Q: The target is Excise: MRKAVAQSATPADSPVNEAIRVGLARRRATQGALATHLQLSQPAIHRRMTGKVAWRISELVDVAAFLGLQVSELVADEMASR
The starting nanobody, numbered sequentially, is: QVQLVESGGGLVQAGGSLRLSCTASGRTSSIYAVAWFRQAPGKERDRVSAIFFLEDKLWYHDSVKGRFTISRDNAKNTVYLQMNSLKPEDTAVYYCAALVDSDDPDGGIQVYWGQGTQVTVSS

A model of the two together, with the target as the first chain:
């Protein structure tokens, strides 16, 4: 059983980042458009998508809204993988 | 920090019912969501149901829709999984997990797990 630990940044290929990439592709949307929606710079989005900065729940709520998804669709596999 | 304790598992005949409880302690106000997972011997851990506190939204795996109901009692810091019309295929260790934002600004999302409760459904 994996124990709960304080986590640093997630990997670039994390389940949450994969779900975001799939969602962007399905919407034919760019990370730049996502950045605008979240009121973040493109470098800030890049750091999250490459795993250098961890996502917060409040950010993922906005990502889900942008992608037309539920938050559960973004975080479900991440929960299972931990 | 969040701690979770499951209870309510046991042995039940097919067609029967059980109610699982997941009681949280510690920094319970930081919990965004609680989910139930199950793992049968030799199988991957599967997602069963979830409740998302911010959106007040429920989720169920297709295999349990109409049979299982997730709910919460905020006064008791407890999430329930009511399991009706149980089948032998529902036999597993059931775990609850909590999704929280870290208090550390750089920490991001965290997941805390309970130790599990056995559910056994006999034919």
């Amino acid at each position: 059983m994996r124990k709960a630990v304080a986590q640093s940044a997630t990997p670039a290929d994390s389940p949450v980042n994969e779900a975001i990439r799939v969602g962007l592709a399905r919407r034919r949307a760019t990370q730049g458009a996502l950045a605008t929606h979240l009121q973040l710079s493109q470098p800030a989005i890049h750091r999250r998508m490459t795993g250098k900065v961890a996502w917060r729940i409040s950010e993922l709520v906005d990502v889900a809204a942008f992608l037309g998804l539920q938050v559960s669709e973004l975080v479900a596999d991440e929960m299972a993988s931990r | 920090q969040v701690q979770l304790v499951e209870s309510g598992g046991g042995l039940v005949q097919a067609g029967g019912s059980l109610r699982l409880s997941c009681t949280a302690s510690g920094r319970t106000s930081s919990i965004y969501a609680v989910a139930w997972f199950r793992q049968a011997p030799g199988k991957e851990r599967d997602r069963v149901s979830a409740i998302f506190f911010l959106e007040d939204k429920l989720w169920y795996h297709d295999s349990v829709k109409g049979r299982f109901t997730i709910s919460r009692d905020n006064a008791k810091n407890t999430v329930y999984l009511q399991m009706n019309s149980l089948k032998p295929e529902d036999t597993a260790v059931y775990y609850c997990a909590a999704l929280v934002d870290s208090d550390d600004p750089d920490g991001g999302i965290q997941v805390y797990w309970g130790q599990g409760t056995q559910v056994t459904v006999s034919s």

A: All structures and binding effects discussed here are computed, not measured in a laboratory.

Q: The first step is F52L, in the binder's CDR2, where phenylalanine rests against target S72. What happens?

A: The substitution is predicted to weaken binding. No reliable pose emerges, but leucine may be too small to replace the ring's flat surface.

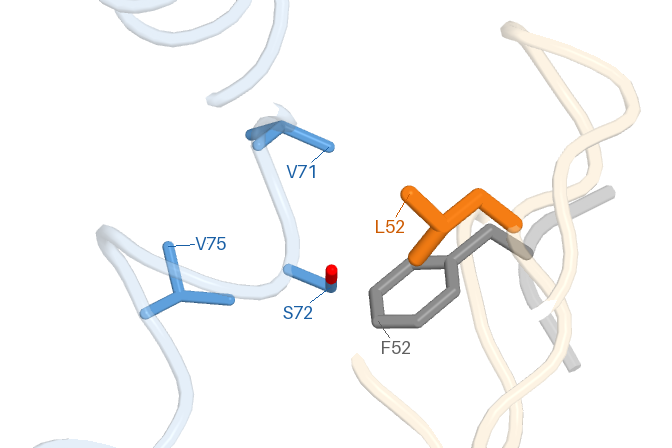
F52L near target V71, S72 and V75, with the old side chain gray, the new one orange and target residues blue. Here and below, any dashes link polar atoms that lie close in one sampled model; some don't hold up in repeat predictions, and the text doesn't count them.

Q: What about L54Q+A97L? L54 in CDR2 grazes target V61, and A97 in CDR3 grazes target M79.

A: The pair underperforms badly in silico, and its placement is uncertain. Polarity beside valine or crowding beside methionine could be responsible.

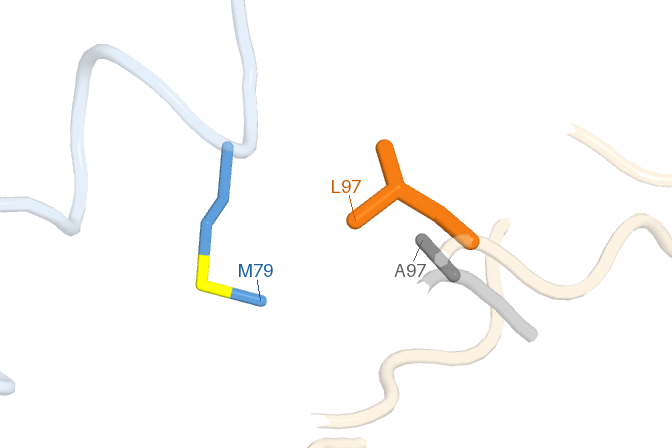
A97L beside target M79.

Q: Next is D101Y+G107I, in CDR3. D101 lies against target R56 and I57, forming a salt bridge with the arginine and a hydrogen bond to the isoleucine's backbone. G107 brushes target Q7 and A54.

A: The modelled interaction gets much weaker, with no dependable pose. Losing the charge opposite R56 is a plausible cause, though G107I may contribute.

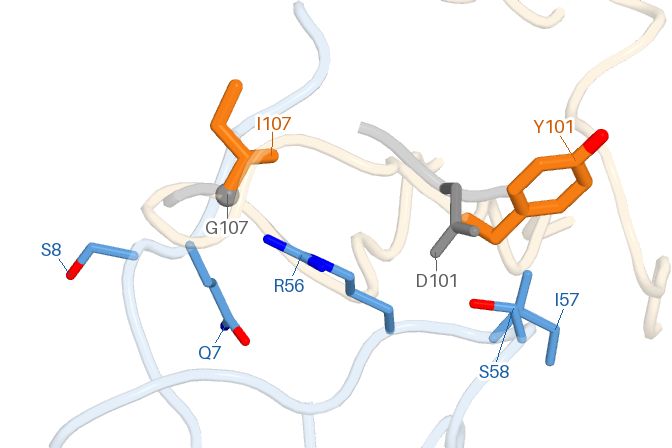
D101Y+G107I with target Q7, S8, R56, I57 and S58.

Q: And Y32Q+P105V? Y32 in CDR1 leans on target I57, while the backbone of P105 in CDR3 hydrogen-bonds to target R56.

A: This comes out behind in the prediction, without a trustworthy structure. Glutamine may cover isoleucine poorly, or valine may loosen the loop.

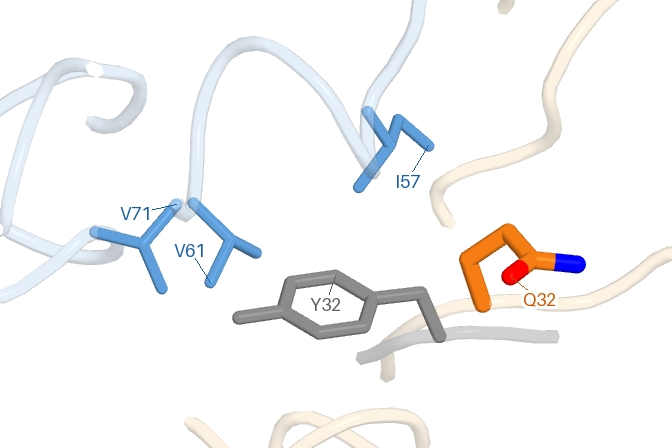
Y32Q near target I57, V61 and V71.

Q: How does D101S fare alone, replacing the aspartate that holds target R56 and I57?

A: It is predicted to weaken binding sharply, and the pose is unresolved. Serine is small and polar but neutral, which suggests that aspartate's charge and reach matter.

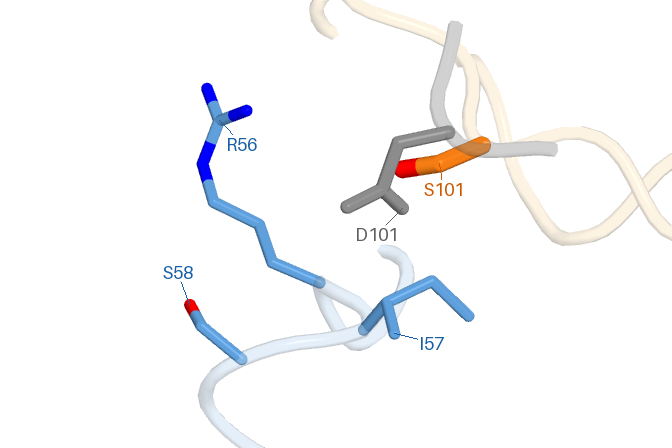
D101S near target R56, I57 and S58.

Q: What does Y32L do, where tyrosine meets target I57?

A: It underperforms in silico. Leucine still touches I57, but binder D101 loses its packing against target R56 and its hydrogen bond to I57. New hydrogen bonds elsewhere apparently cannot compensate. Tyrosine may help position this patch.

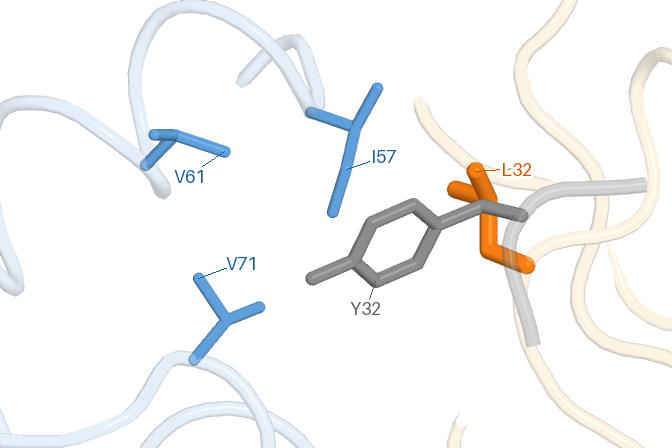
Y32L with target I57, V61 and V71.

Q: Now G107P, at the glycine that skims target Q7 and A54?

A: The modelled interaction gets stronger, and this becomes the parent sequence. Proline only lightly touches target A54 and R56. However, binder D103 gains a salt bridge to R56, and binder E55 and K57 hydrogen-bond to target S72 and Q70, respectively, although P105's bond to R56 disappears. Proline restricts the backbone, so it probably steadies a useful CDR3 shape.

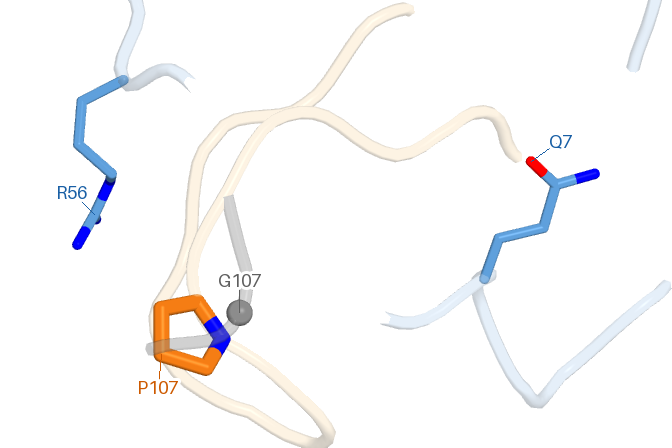
G107P near target Q7 and R56.

Q: The next step is P105V+Y112R. P105 now grazes target A6, and Y112 rests on target A4.

A: The pair comes out behind the parent sequence in the prediction. Neither new residue keeps a stable contact, and the binder's D103 salt bridge and E55 hydrogen bond to target S72 vanish. Removing a proline might relax the loop, but the two effects cannot be separated.

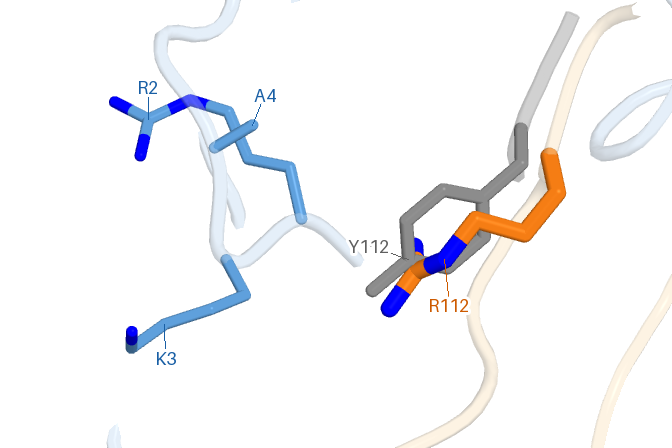
Y112R near target R2, K3 and A4.

Q: What about F52Y+A97M, where F52 sits against target S72 and A97 just reaches target M79?

A: Together they are predicted to weaken binding greatly. Both new side chains pack against M79, yet the salt bridge from binder framework R47 to target D77 breaks. Extra bulk around the methionine may push the partners out of register.

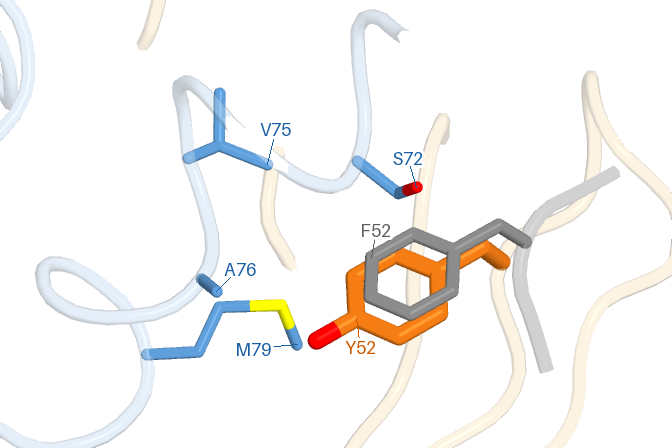
F52Y with target S72, V75, A76 and M79.

Q: And Y32E, again replacing the ring against target I57?

A: The modelled interaction gets far weaker. Glutamate still touches I57, but binder R47 loses its salt bridge and binder E55 loses contacts with target Q70 and V71. A charge probably suits this nonpolar spot poorly.

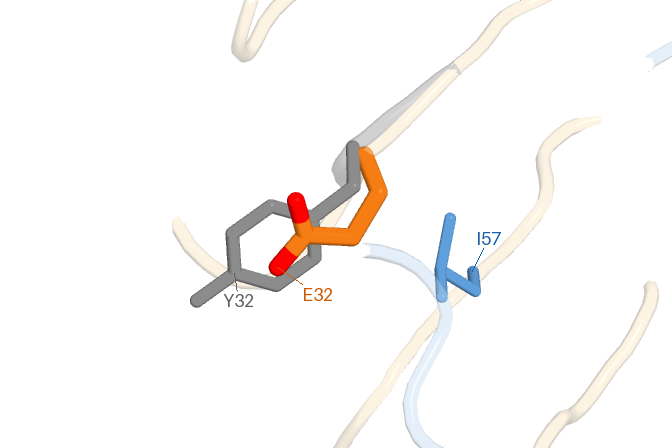
Y32E beside target I57, with the old binder overlaid on the new pose.

Q: Next comes S102R+Y112R. S102 in CDR3 lightly touches target R56, and Y112 lies on target A4.

A: This outperforms the parent sequence in silico and replaces it. R102 hydrogen-bonds to R56 through its backbone, while R112 has no lasting target contact. Binder F52 gains packing against target V75 and A76, and binder I109 against target L60. Better nonpolar seating may explain the gain, but neither arginine can be credited individually.

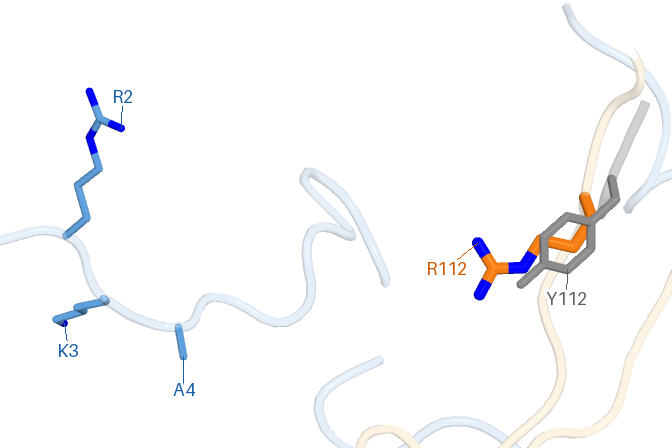
Y112R near target R2, K3 and A4.

Q: What of K57L+I109Q? Binder K57 in CDR2 brushes target Q70, S72 and E73. I109 in CDR3 nestles against target V16, I57 and L60, and pairs backbones with target W55.

A: It falls far behind in the prediction, with no credible pose. A polar amide among those hydrophobic residues is a likely cost, though losing lysine could also matter.

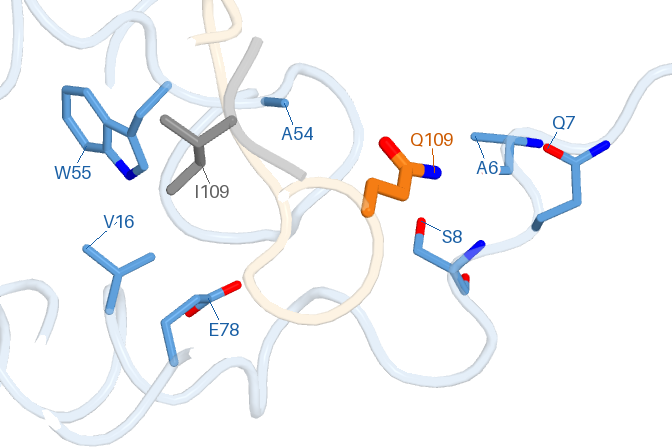
I109Q overlaid on the earlier design's pose, near target residues including V16, A54, W55 and E78.

Q: How about V34T+G108N? V34 in CDR1 grazes target M79, and G108 in CDR3 skims target A54, W55 and R56.

A: The pair underperforms severely in silico. T34 still grazes M79 and N108 brushes only A54. Binder I109 loses its backbone bond to W55, and D103 its salt bridge. Glycine may permit a bend those contacts need, although V34T is not ruled out.

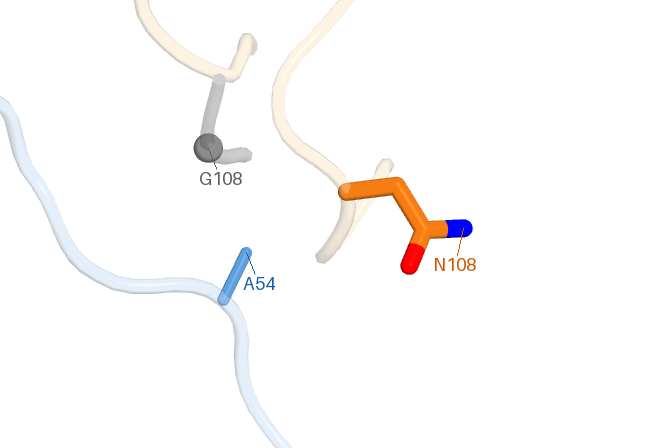
G108N beside target A54, with the old binder overlaid on the new pose.

Q: What does D101L do, at the aspartate bonded to target R56 and I57?

A: The modelled interaction gets much weaker. Leucine packs against I57 but makes neither polar bond, and the binder shifts, losing R47's salt bridge too. As with serine, the missing carboxylate is the likely reason.

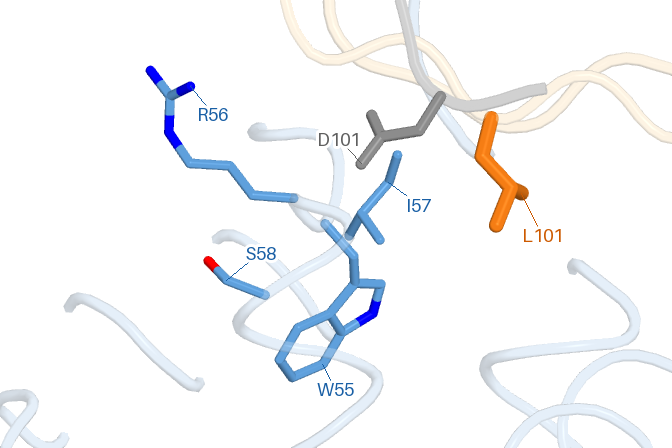
D101L with target W55, R56, I57 and S58.

Q: And L54W+D106Y? L54 now rests on target V71, while D106 in CDR3 has no consistent target contact.

A: These are predicted to weaken binding substantially. Tryptophan spreads across target I57, V61 and V71, and Y106 finds no stable partner. The contacts do not explain the loss.

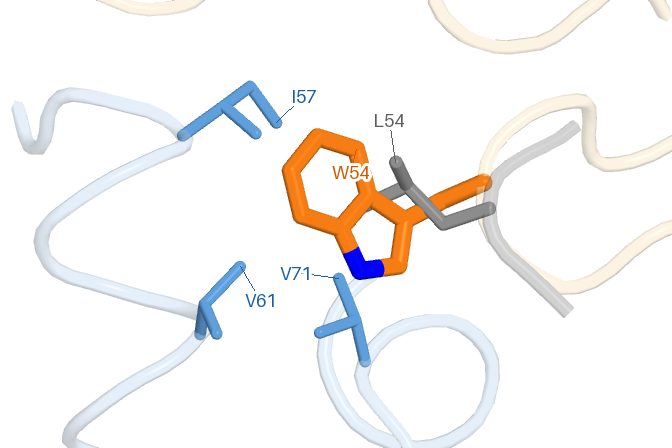
L54W with target I57, V61 and V71.

Q: Next is F52N+I109G. F52 covers target S72, V75 and A76; I109 meets target V16, I57 and L60 and bonds to W55's backbone.

A: It comes out far behind in the prediction, and no pose is convincing. Both substitutions remove hydrophobic surface, probably leaving those patches uncovered, but their shares are unknown.

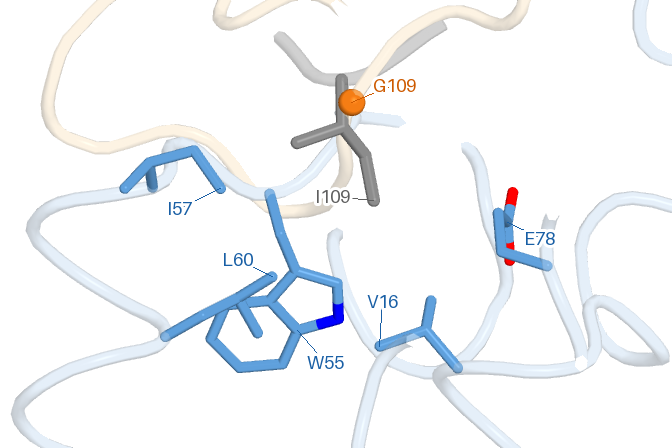
I109G overlaid on the earlier design's pose, with target V16, W55, I57, L60 and E78.

Q: What happens with A33V, in CDR1, where alanine just reaches target M79?

A: Predicted binding is essentially unchanged, so the parent sequence stays. Valine packs against M79, but that modest extra contact seems insufficient here.

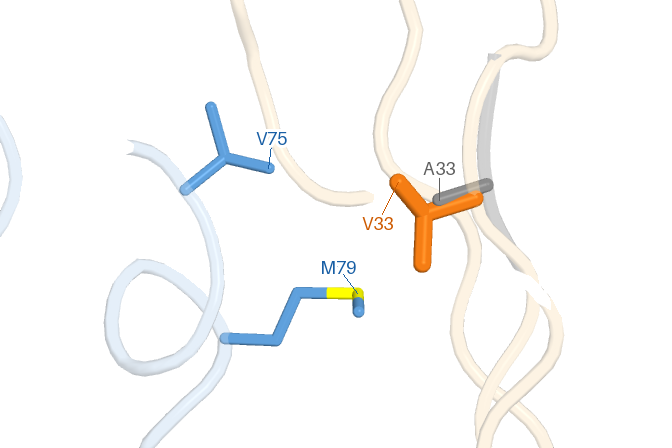
A33V near target V75 and M79.

Q: And A33V+R102S? A33 grazes target M79, and R102's backbone hydrogen-bonds to target R56.

A: This outperforms the parent sequence in silico, and both substitutions are kept. V33 packs against M79, while S102 only brushes R56. Since valine alone makes little difference, restoring serine appears to help in its company, perhaps by removing a positive charge near R56. That also cautions against crediting R102 for the earlier gain.

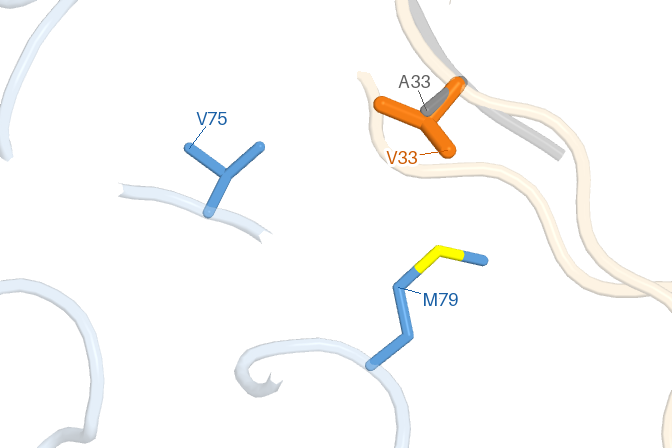
A33V with target V75 and M79.

Q: Which design is best overall?

A: The one carrying A33V+G107P+Y112R. It comes out far ahead of the start in the prediction, with moderate confidence in its interface: QVQLVESGGGLVQAGGSLRLSCTASGRTSSIYVVAWFRQAPGKERDRVSAIFFLEDKLWYHDSVKGRFTISRDNAKNTVYLQMNSLKPEDTAVYYCAALVDSDDPDPGIQVRWGQGTQVTVSS

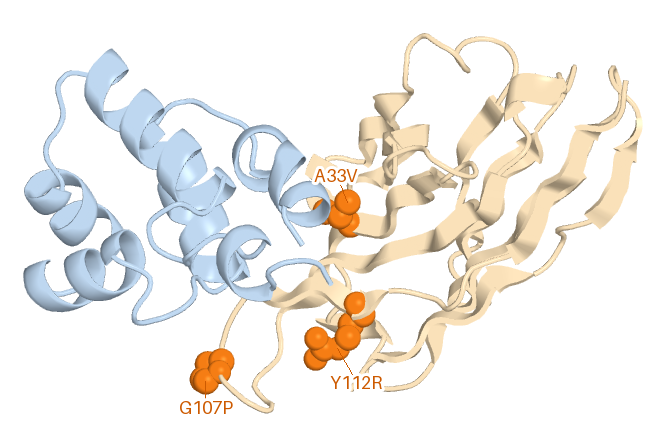
The final complex, with the target pale blue, the binder pale orange and side chains that differ from the start as orange spheres.

Q: What does this target want from a binder?

A: The predictions favor acidic side chains facing target R56, above all binder D101, supported by D103. Proline at binder position 107 seems to organize that loop, and keeping G108 may preserve the backbone pairing between binder I109 and target W55.

They also favor well-fitted nonpolar cover: binder Y32 on target I57, I109 on target I57 and L60, and F52 along target S72, V75 and A76. Binder V33, A35, F37, L99 and V111 surround target M79. At the edges, binder R47 pairs with target D77, and binder E55 hydrogen-bonds to the backbone of target V71 and S72.

The predictions disfavor neutral replacements for D101, leucine at binder position 32 or 52, and a negative charge at 32. Paired substitutions also argue, less directly, against polar or tiny residues at 109 and bulky ones at 97. Added contact alone is a poor guide, since larger side chains can touch more of the target while the modelled interaction gets weaker.